Interviewer: The target is a ferrous iron transporter FeoA-like domain-containing protein from Gammaproteobacteria.

Its sequence: MRLAQCQNGQIAQITHLDGDVNMKMRLVNLGFHTNSVVELIMSRGNNLVVTVDGSRFALDKDIAELISVERLA

The starting antibody Fv, numbered sequentially along each chain: VH: QVQLVQSGAEVKKPGASVKVSCKASGYTSIFSVFHWVRQAPGQGLEWMGRIEMFNGYTKYAPRLQDRVTMTRDTSTSTVYMELSSLRSEDTAVYYCARGELRTTGFAYWGQGTTVTVSS VL: DVVMTQSPLSLPVTLGQPASISCKSSQSPSFMMQIIELNWFQQRPGQSPRRLIYEDSNRDSGVPDRFSGSGSGTDFTLKISRVEAEDVGVYYCMQNQGNQYTFGQGTRLEIK

Modelled complex:
């Protein structure tokens, strides 16, 4: 499933990143790598607030669609 | 209720390695991220790196990445920091600290481990 | 590289008076999706650091309400409304950007 489809408070593990190499590298450098644990905090308009490795991010939904996850809790 | 208990003080010679442990007890989550921070005598805090308990993924400070290794044992809720090729300037108190996914880390700190590097 | 600059580095304060510590961060423009959050820590003499403030302004559990954090962007302030003897120690700001964590140099608070 995509990160944007998670519910508030859901913890998930990243399984795959789509997009071009530059976008993938930017995401990985911020902590969004395969097997990273992410929590969806809230969805707000066209943005998601998520945490990865103790850092908070406001992701555009278009960017969140590049991130495939598997639910953990 | 969360406690981080570190291994005892160490005295090492230049060129040796040291491995410090940090055991978490009380309420703890497999999604916890552990950090190592050191403080040389009379100096400020220096972040060394972090390790994720769940997947073992590490990120190190660039200044130390060639000499530091962090590992974890999920069955004992213990993390380890090993620093190799020790120099006199590595003399410091080494702290572990723990965070959670939702909040920035460093909510809980260990008692510190003094590592002295002298000839 | 993120640089965290604190001022003052030494802060003598009369007991019962307010104190204010400034922290300024440099920021990398390379990826702006991260919500940059400032943390404040206290280290009393001979003790481990203790988190006071997380996410800019939230007091950690057990932290007295005389401590407050404020600011945004690159400029942040820790305020103590009335300094008490137990407040002696060194105060550090800290921020992470791109999974790199940086502490300020520290501000030594002393009662004069």
């Amino acid at each position: 499933m995509r990160l944007a489809q998670c519910q508030n408070g859901q913890i998930a593990q990243i399984t795959h990143l789509d997009g071009d190499v530059n976008m993938k590298m930017r995401l990985v450098n911020l902590g969004f790598h395969t097997n990273s644990v992410v929590e969806l905090i809230m969805s707000r308009g066209n943005n998601l607030v998520v945490t990865v490795d103790g850092s908070r991010f406001a992701l555009d939904k278009d960017i969140a669609e590049l991130i495939s996850v598997e639910r953990l809790a | 209720q969360v406690q981080l208990v570190q291994s005892g003080a160490e005295v090492k010679k230049p060129g040796a390695s040291v491995k410090v442990s940090c055991k978490a007890s009380g309420y703890t989550s497999i999604f916890s991220v552990f950090h190592w921070v050191r403080q040389a005598p009379g100096q400020g805090l220096e972040w060394m790196g972090r390790i994720e308990m769940f997947n073992g993924y590490t990120k190190y400070a660039p200044r130390l990445q060639d000499r530091v290794t962090m590992t974890r044992d999920t069955s004992t809720s213990t993390v380890y920091m090993e620093l190799s090729s020790l120099r006199s300037e590595d003399t410091a108190v080494y702290y572990c600290a723990r965070g959670e996914l939702r909040t920035t880390g460093f909510a809980y700190w260990g008692q510190g481990t003094t590592v002295t590097v002298s000839s | 590289d993120v640089v965290m600059t604190q001022s003052p580095l030494s802060l003598p304060v009369t007991l019962g008076q307010p104190a204010s510590i400034s922290c300024k961060s440099s920021q990398s423009p390379s990826f702006m999706m991260q919500i940059i959050e400032l943390n404040w820590f206290q280290q009393r003499p001979g003790q481990s650091p203790r988190r006071l403030i997380y996410e800019d302004s939230n007091r950690d559990s057990g932290v007295p309400d005389r401590f407050s954090g404020s600011g945004s962007g690159t400029d942040f302030t820790l305020k103590i409304s009335r300094v008490e003897a137990e407040d002696v120690g060194v105060y550090y700001c800290m921020q992470n950007q791109g999974n790199q964590y940086t502490f300020g140099q520290g501000t030594r608070l002393e009662i004069k």

Designer: Every structure and outcome here is predicted by a model, not measured.

Interviewer: The first candidate combines heavy-chain L101H with light-chain I35L and E37W. What do the old residues touch?

Designer: L101 touches target I11 and T51, I35 lies along target R56 to A58, and E37 salt-bridges target R56. Predicted affinity decreases sharply. No reliable pose emerges to show why.

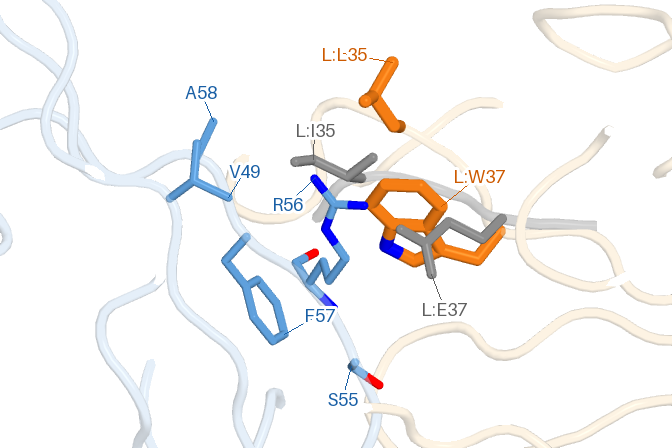
Light-chain I35L and E37W overlaid on the earlier pose near target R56, with old side chains gray, new ones orange and the target blue. In every panel, a dashed line is a polar contact in that particular model; the text goes by what most predictions agree on, which may be fewer bonds.

Interviewer: What about heavy-chain Y57S with light-chain Q34Y and E55D?

Designer: Y57 rests on target H33, Q34 on target F57, and E55 pairs with target R56. The swaps are predicted to impair binding severely. The pose is too uncertain to interpret.

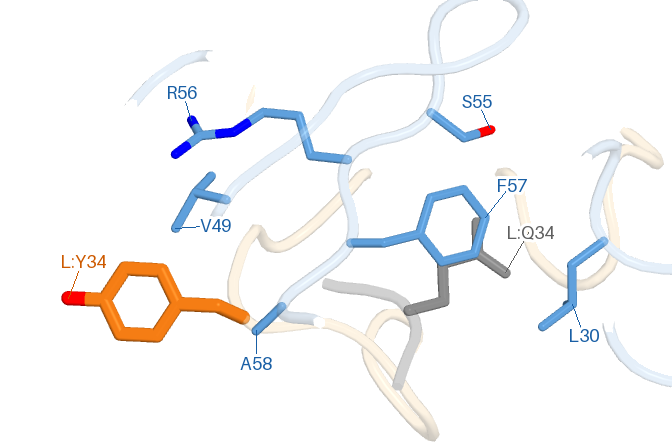
Light-chain Q34Y overlaid on the earlier pose near target F57.

Interviewer: And heavy-chain L101D with light-chain G98T?

Designer: L101 meets target I11 and T51; G98 has no stable contact. Predicted affinity decreases. Neither new residue holds a contact, and aspartate probably suits hydrophobic target I11 poorly.

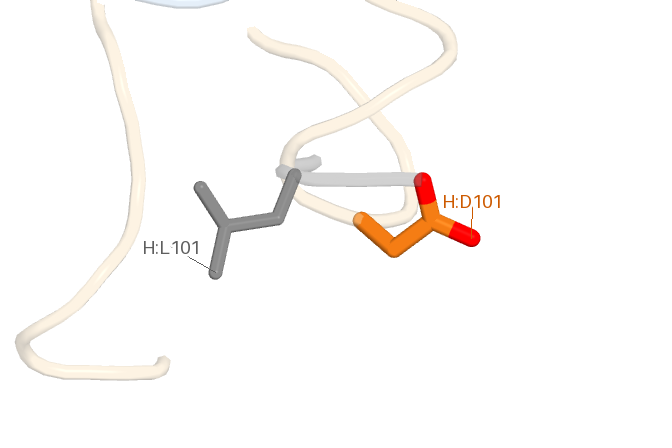
Heavy-chain L101D, with no target residue near enough to draw.

Interviewer: How do heavy-chain F31V and N55R fare?

Designer: F31 covers target I11, V37 and L72, while N55 hydrogen-bonds to the target N35 backbone. Predicted affinity decreases greatly. Valine may cover that patch less well, but no dependable pose supports an explanation.

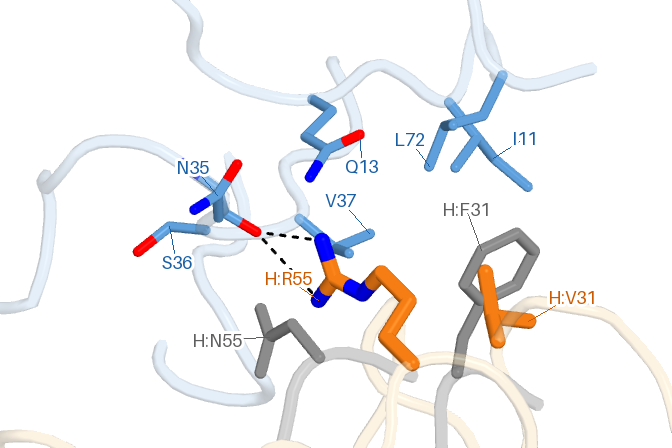
Heavy-chain F31V and N55R near target I11, N35, V37 and L72.

Interviewer: What about light-chain F31D, E37D and Y101W?

Designer: F31 touches target L30, E37 pairs with target R56, and Y101 hydrogen-bonds to the target D53 backbone. Predicted affinity increases greatly, and all three swaps carry forward. D31 keeps its contact and adds a salt bridge to target R26, D37 retains its bridge, and W101 rests on target G54. The added charge pair plausibly helps, though no swap is isolated.

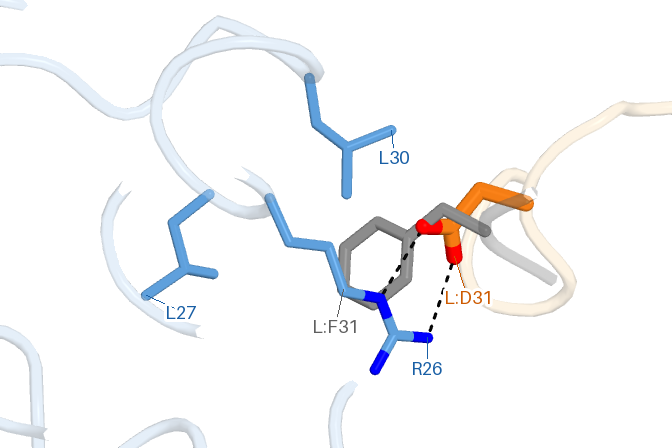
Light-chain F31D beside target R26, L27 and L30.

Interviewer: On that design, what do heavy-chain Y57F and R102S with light-chain M33F do?

Designer: Y57 touches target H33 and N35. R102 salt-bridges target E39 and touches I41, while M33 nestles against target R26, L59 and I63. The combination is predicted to impair binding. F57 on the heavy chain loses target N35, S102 bonds to target E39 through its backbone, and F33 adds target L30. A rigid ring may fit there less well than flexible methionine.

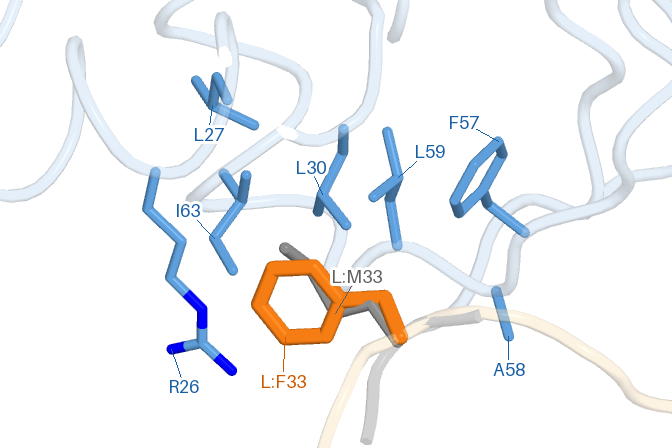
Light-chain M33F among target R26, L30, L59 and I63.

Interviewer: And heavy-chain R102S with light-chain M32P?

Designer: R102 contacts target E39 and I41; M32 has no regular partner. This candidate is predicted to improve binding and becomes the best design so far. S102 trades the salt bridge for a backbone hydrogen bond to target E39, and P32 grazes target R26. Proline might steady the loop, but the contacts don't settle which swap helps.

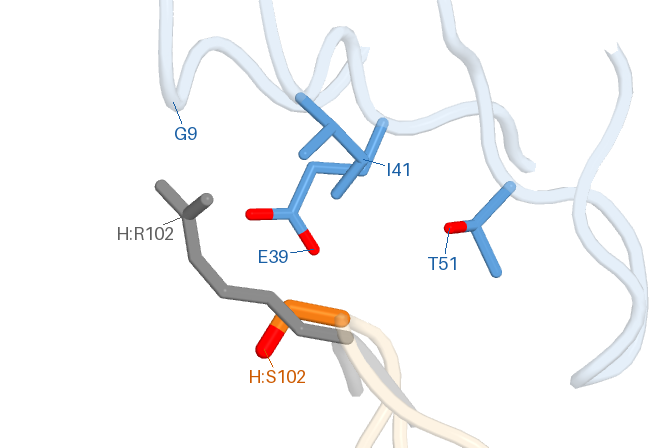
Heavy-chain R102S near target E39, I41 and T51.

Interviewer: From there, what happens with light-chain M33V and N99L?

Designer: M33 sits against target R26, L59 and I63; N99 skims target G31, D53 and S55. Predicted affinity decreases steeply. V33 keeps the backbone bond to target A58 but loses R26 and I63, while L99 meets target G31. Valine is probably too short for this site.

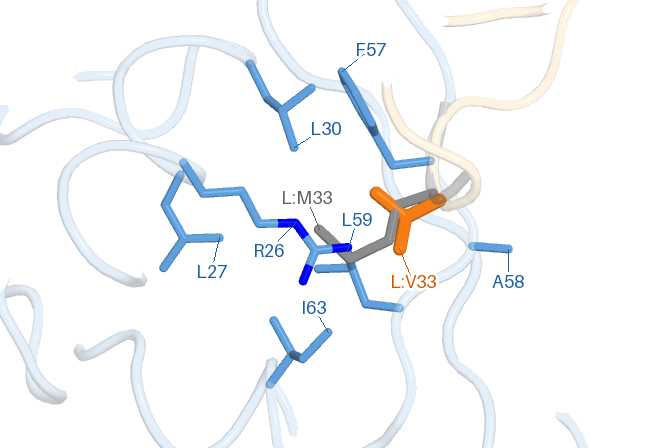
Light-chain M33V among target R26, A58, L59 and I63.

Interviewer: How about heavy-chain F31S, R50K and S102V?

Designer: F31 covers target I11 and L72, R50 salt-bridges target D53, and S102 bonds to target E39. Together the swaps are predicted to impair binding greatly. K50 preserves the bridge, but S31 only brushes target V37, and V102 hardly reaches target E39. Lost hydrophobic packing and the lost hydrogen bond could both contribute.

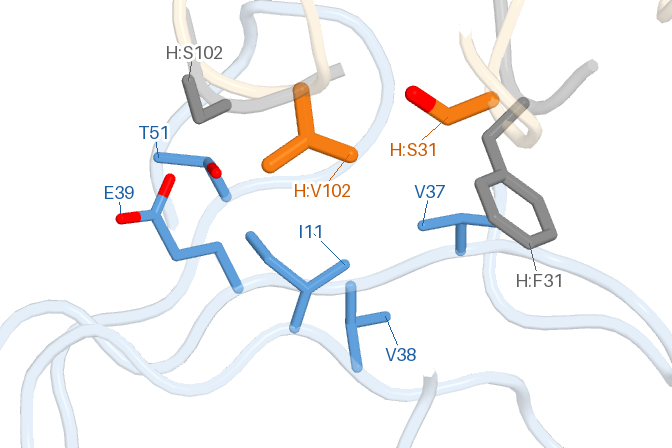
Heavy-chain F31S and S102V near target I11, V37 and E39.

Interviewer: And heavy-chain N55Y with light-chain E55Y?

Designer: N55 bonds to the target N35 backbone, and E55 pairs with target R56. There is a large decrease in predicted affinity. The heavy-chain tyrosine skims target Q13 and N35; the light-chain one lies against target I41, T51 and R56. That packing apparently cannot replace the polar bonds.

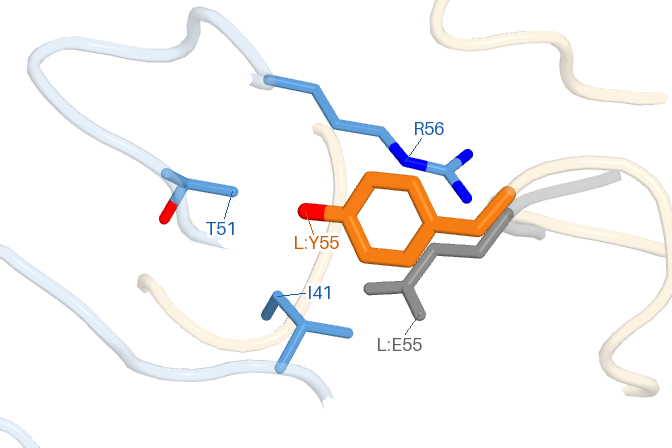
Light-chain E55Y beside target I41, T51 and R56.

Interviewer: What comes of heavy-chain V33H with light-chain P32W?

Designer: V33 has no lasting contact, and P32 grazes target R26. Predicted affinity decreases sharply. W32 presses against target R26 and I63, while light-chain M33 loses target R26. The bulky ring may disturb its neighbour, or the loop may miss proline's stiffness.

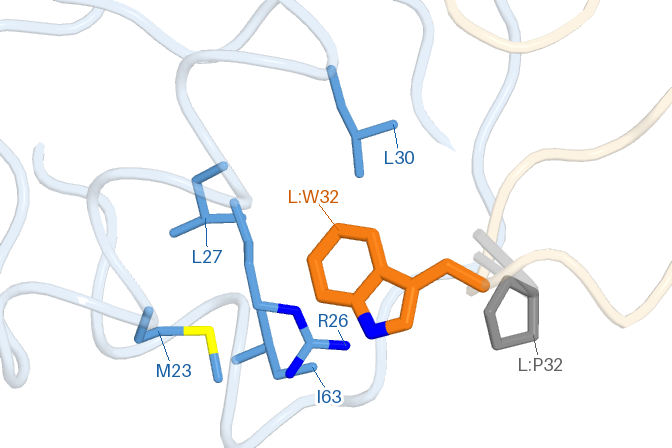
Light-chain P32W near target R26 and I63.

Interviewer: Suppose the swaps are heavy-chain F31R and light-chain D31K?

Designer: F31 covers target I11 and L72; D31 pairs with target R26 and touches L30. These are predicted to impair binding severely. R31 gains a salt bridge to target E39 but loses L72. K31 loses the bridge to target R26, whose positive charge probably repels it.

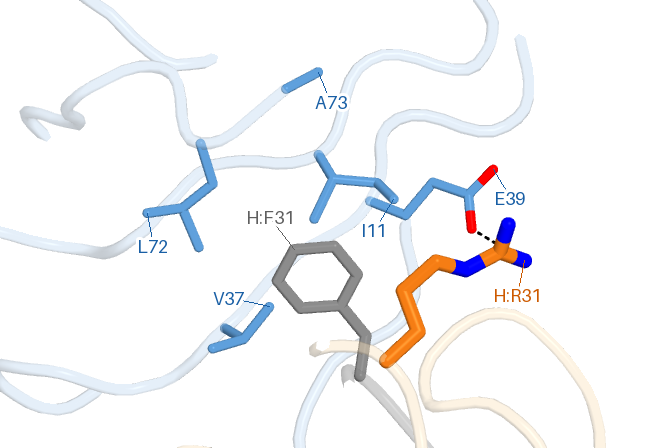
Heavy-chain F31R near target I11, E39 and L72.

Interviewer: What about heavy-chain Y57N and L101P with light-chain Q34E?

Designer: Y57 touches target H33, L101 target I11 and E39, and Q34 target F57. Predicted affinity is about unchanged, so the best design so far stays. N57 brushes target N35 and S36, P101's backbone bonds to target T51, and E34 keeps its contact. Gains elsewhere, including light-chain N99 bonding to target D53, may offset the lost packing.

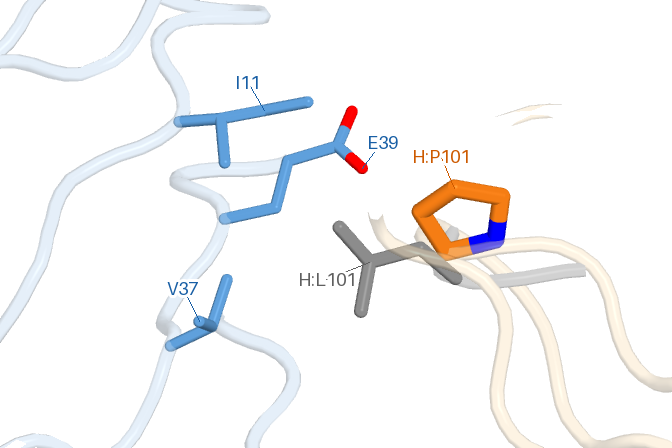
Heavy-chain L101P near target I11, V37 and E39.

Interviewer: And heavy-chain F31Y with V33H?

Designer: F31 rests on target I11 and L72; V33 lacks a stable partner. Predicted binding holds roughly level, and neither swap is kept. Y31 retains the packing and adds target A73, while heavy-chain H33 meets target D53. Keeping an aromatic ring seems sufficient. Histidine's tolerance here also points toward light-chain P32W as the earlier problem.

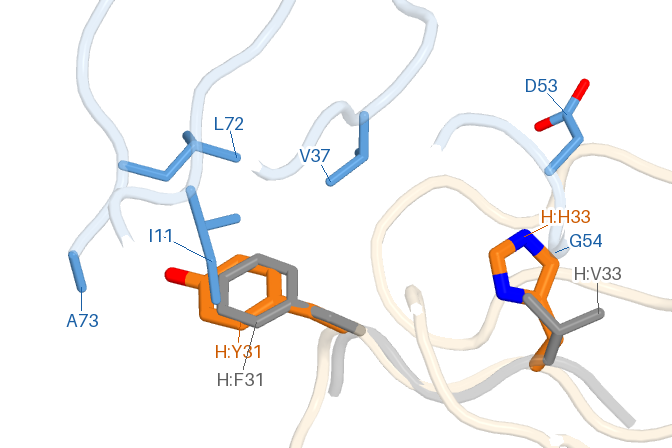
Heavy-chain F31Y and V33H near target I11, D53, L72 and A73.

Interviewer: How do heavy-chain R50N and Y57S with light-chain M33I fare?

Designer: R50 salt-bridges target D53, Y57 touches target H33, and M33 meets target R26, L59 and I63, with a backbone bond to A58. Predicted affinity decreases greatly. N50 makes only a hydrogen bond to target D53, and S57 scarcely reaches target H33. Light-chain I33 still packs, but it and light-chain I35 lose their backbone bonds. A shifted loop and the missing salt bridge are plausible causes.

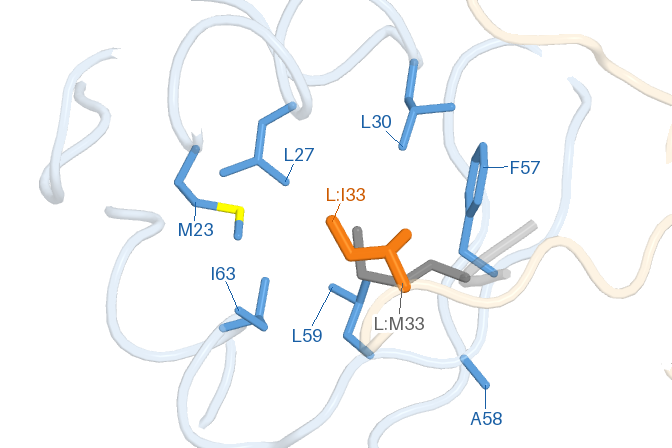
Light-chain M33I among target L30, F57, L59 and I63.

Interviewer: What about heavy-chain N55F and S102A?

Designer: N55 bonds to target N35, and S102 to target E39. The pair is predicted to impair binding strongly. A102 keeps its backbone bond, while F55 exchanges a hydrogen bond for packing against target Q13 and V37. Light-chain D37 also loses its bridge to target R56. Those polar losses may explain the result.

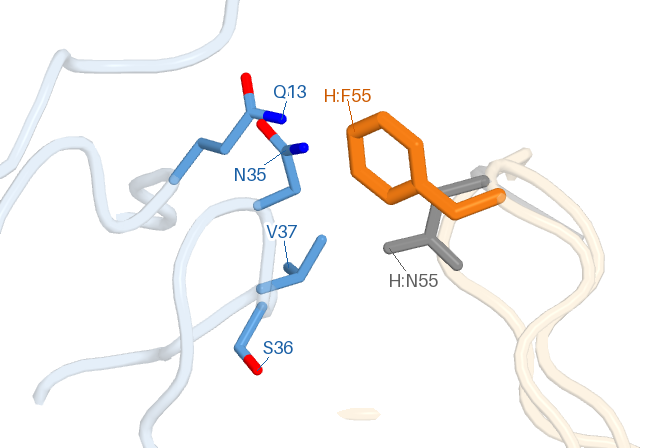
Heavy-chain N55F near target Q13, N35 and V37.

Interviewer: Which design is best overall?

Designer: The one carrying heavy-chain R102S and light-chain F31D, M32P, E37D and Y101W. Its predicted affinity is far above the start's, and its interface is modelled with confidence.

Its sequence: VH: QVQLVQSGAEVKKPGASVKVSCKASGYTSIFSVFHWVRQAPGQGLEWMGRIEMFNGYTKYAPRLQDRVTMTRDTSTSTVYMELSSLRSEDTAVYYCARGELSTTGFAYWGQGTTVTVSS VL: DVVMTQSPLSLPVTLGQPASISCKSSQSPSDPMQIIDLNWFQQRPGQSPRRLIYEDSNRDSGVPDRFSGSGSGTDFTLKISRVEAEDVGVYYCMQNQGNQWTFGQGTRLEIK

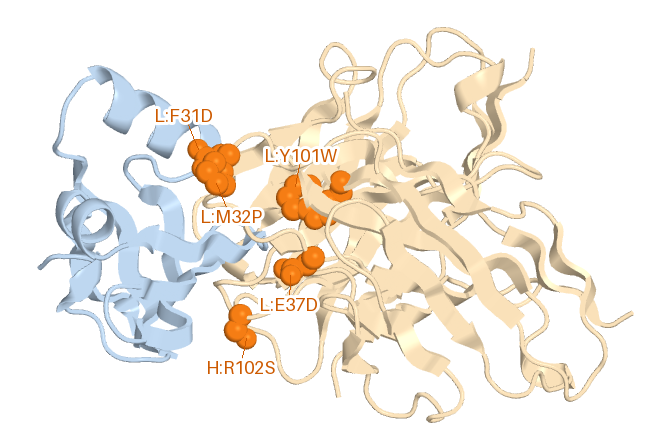
The final complex, target pale blue and binder pale orange, with side chains changed from the start as orange spheres.

Interviewer: What does this target want from a binder?

Designer: The predictions favor complementary charges: light-chain D31 facing target R26, light-chain D37 and E55 around target R56, and heavy-chain R50 at target D53. They favor an aromatic ring at heavy-chain 31 over target I11 and L72, and flexible light-chain M33 against target L59 and I63. Light-chain M33 and I35 supply backbone bonds to target A58 and R56, while small, polar heavy-chain N55 bonds to target N35.

Because the swaps come in groups, single-position lessons remain inferences. Still, the predictions argue against a positive charge at light-chain 31, bulk at light-chain 32, branched or aromatic replacements for light-chain M33, small residues at heavy-chain 31, and aromatic rings at position 55 of either chain.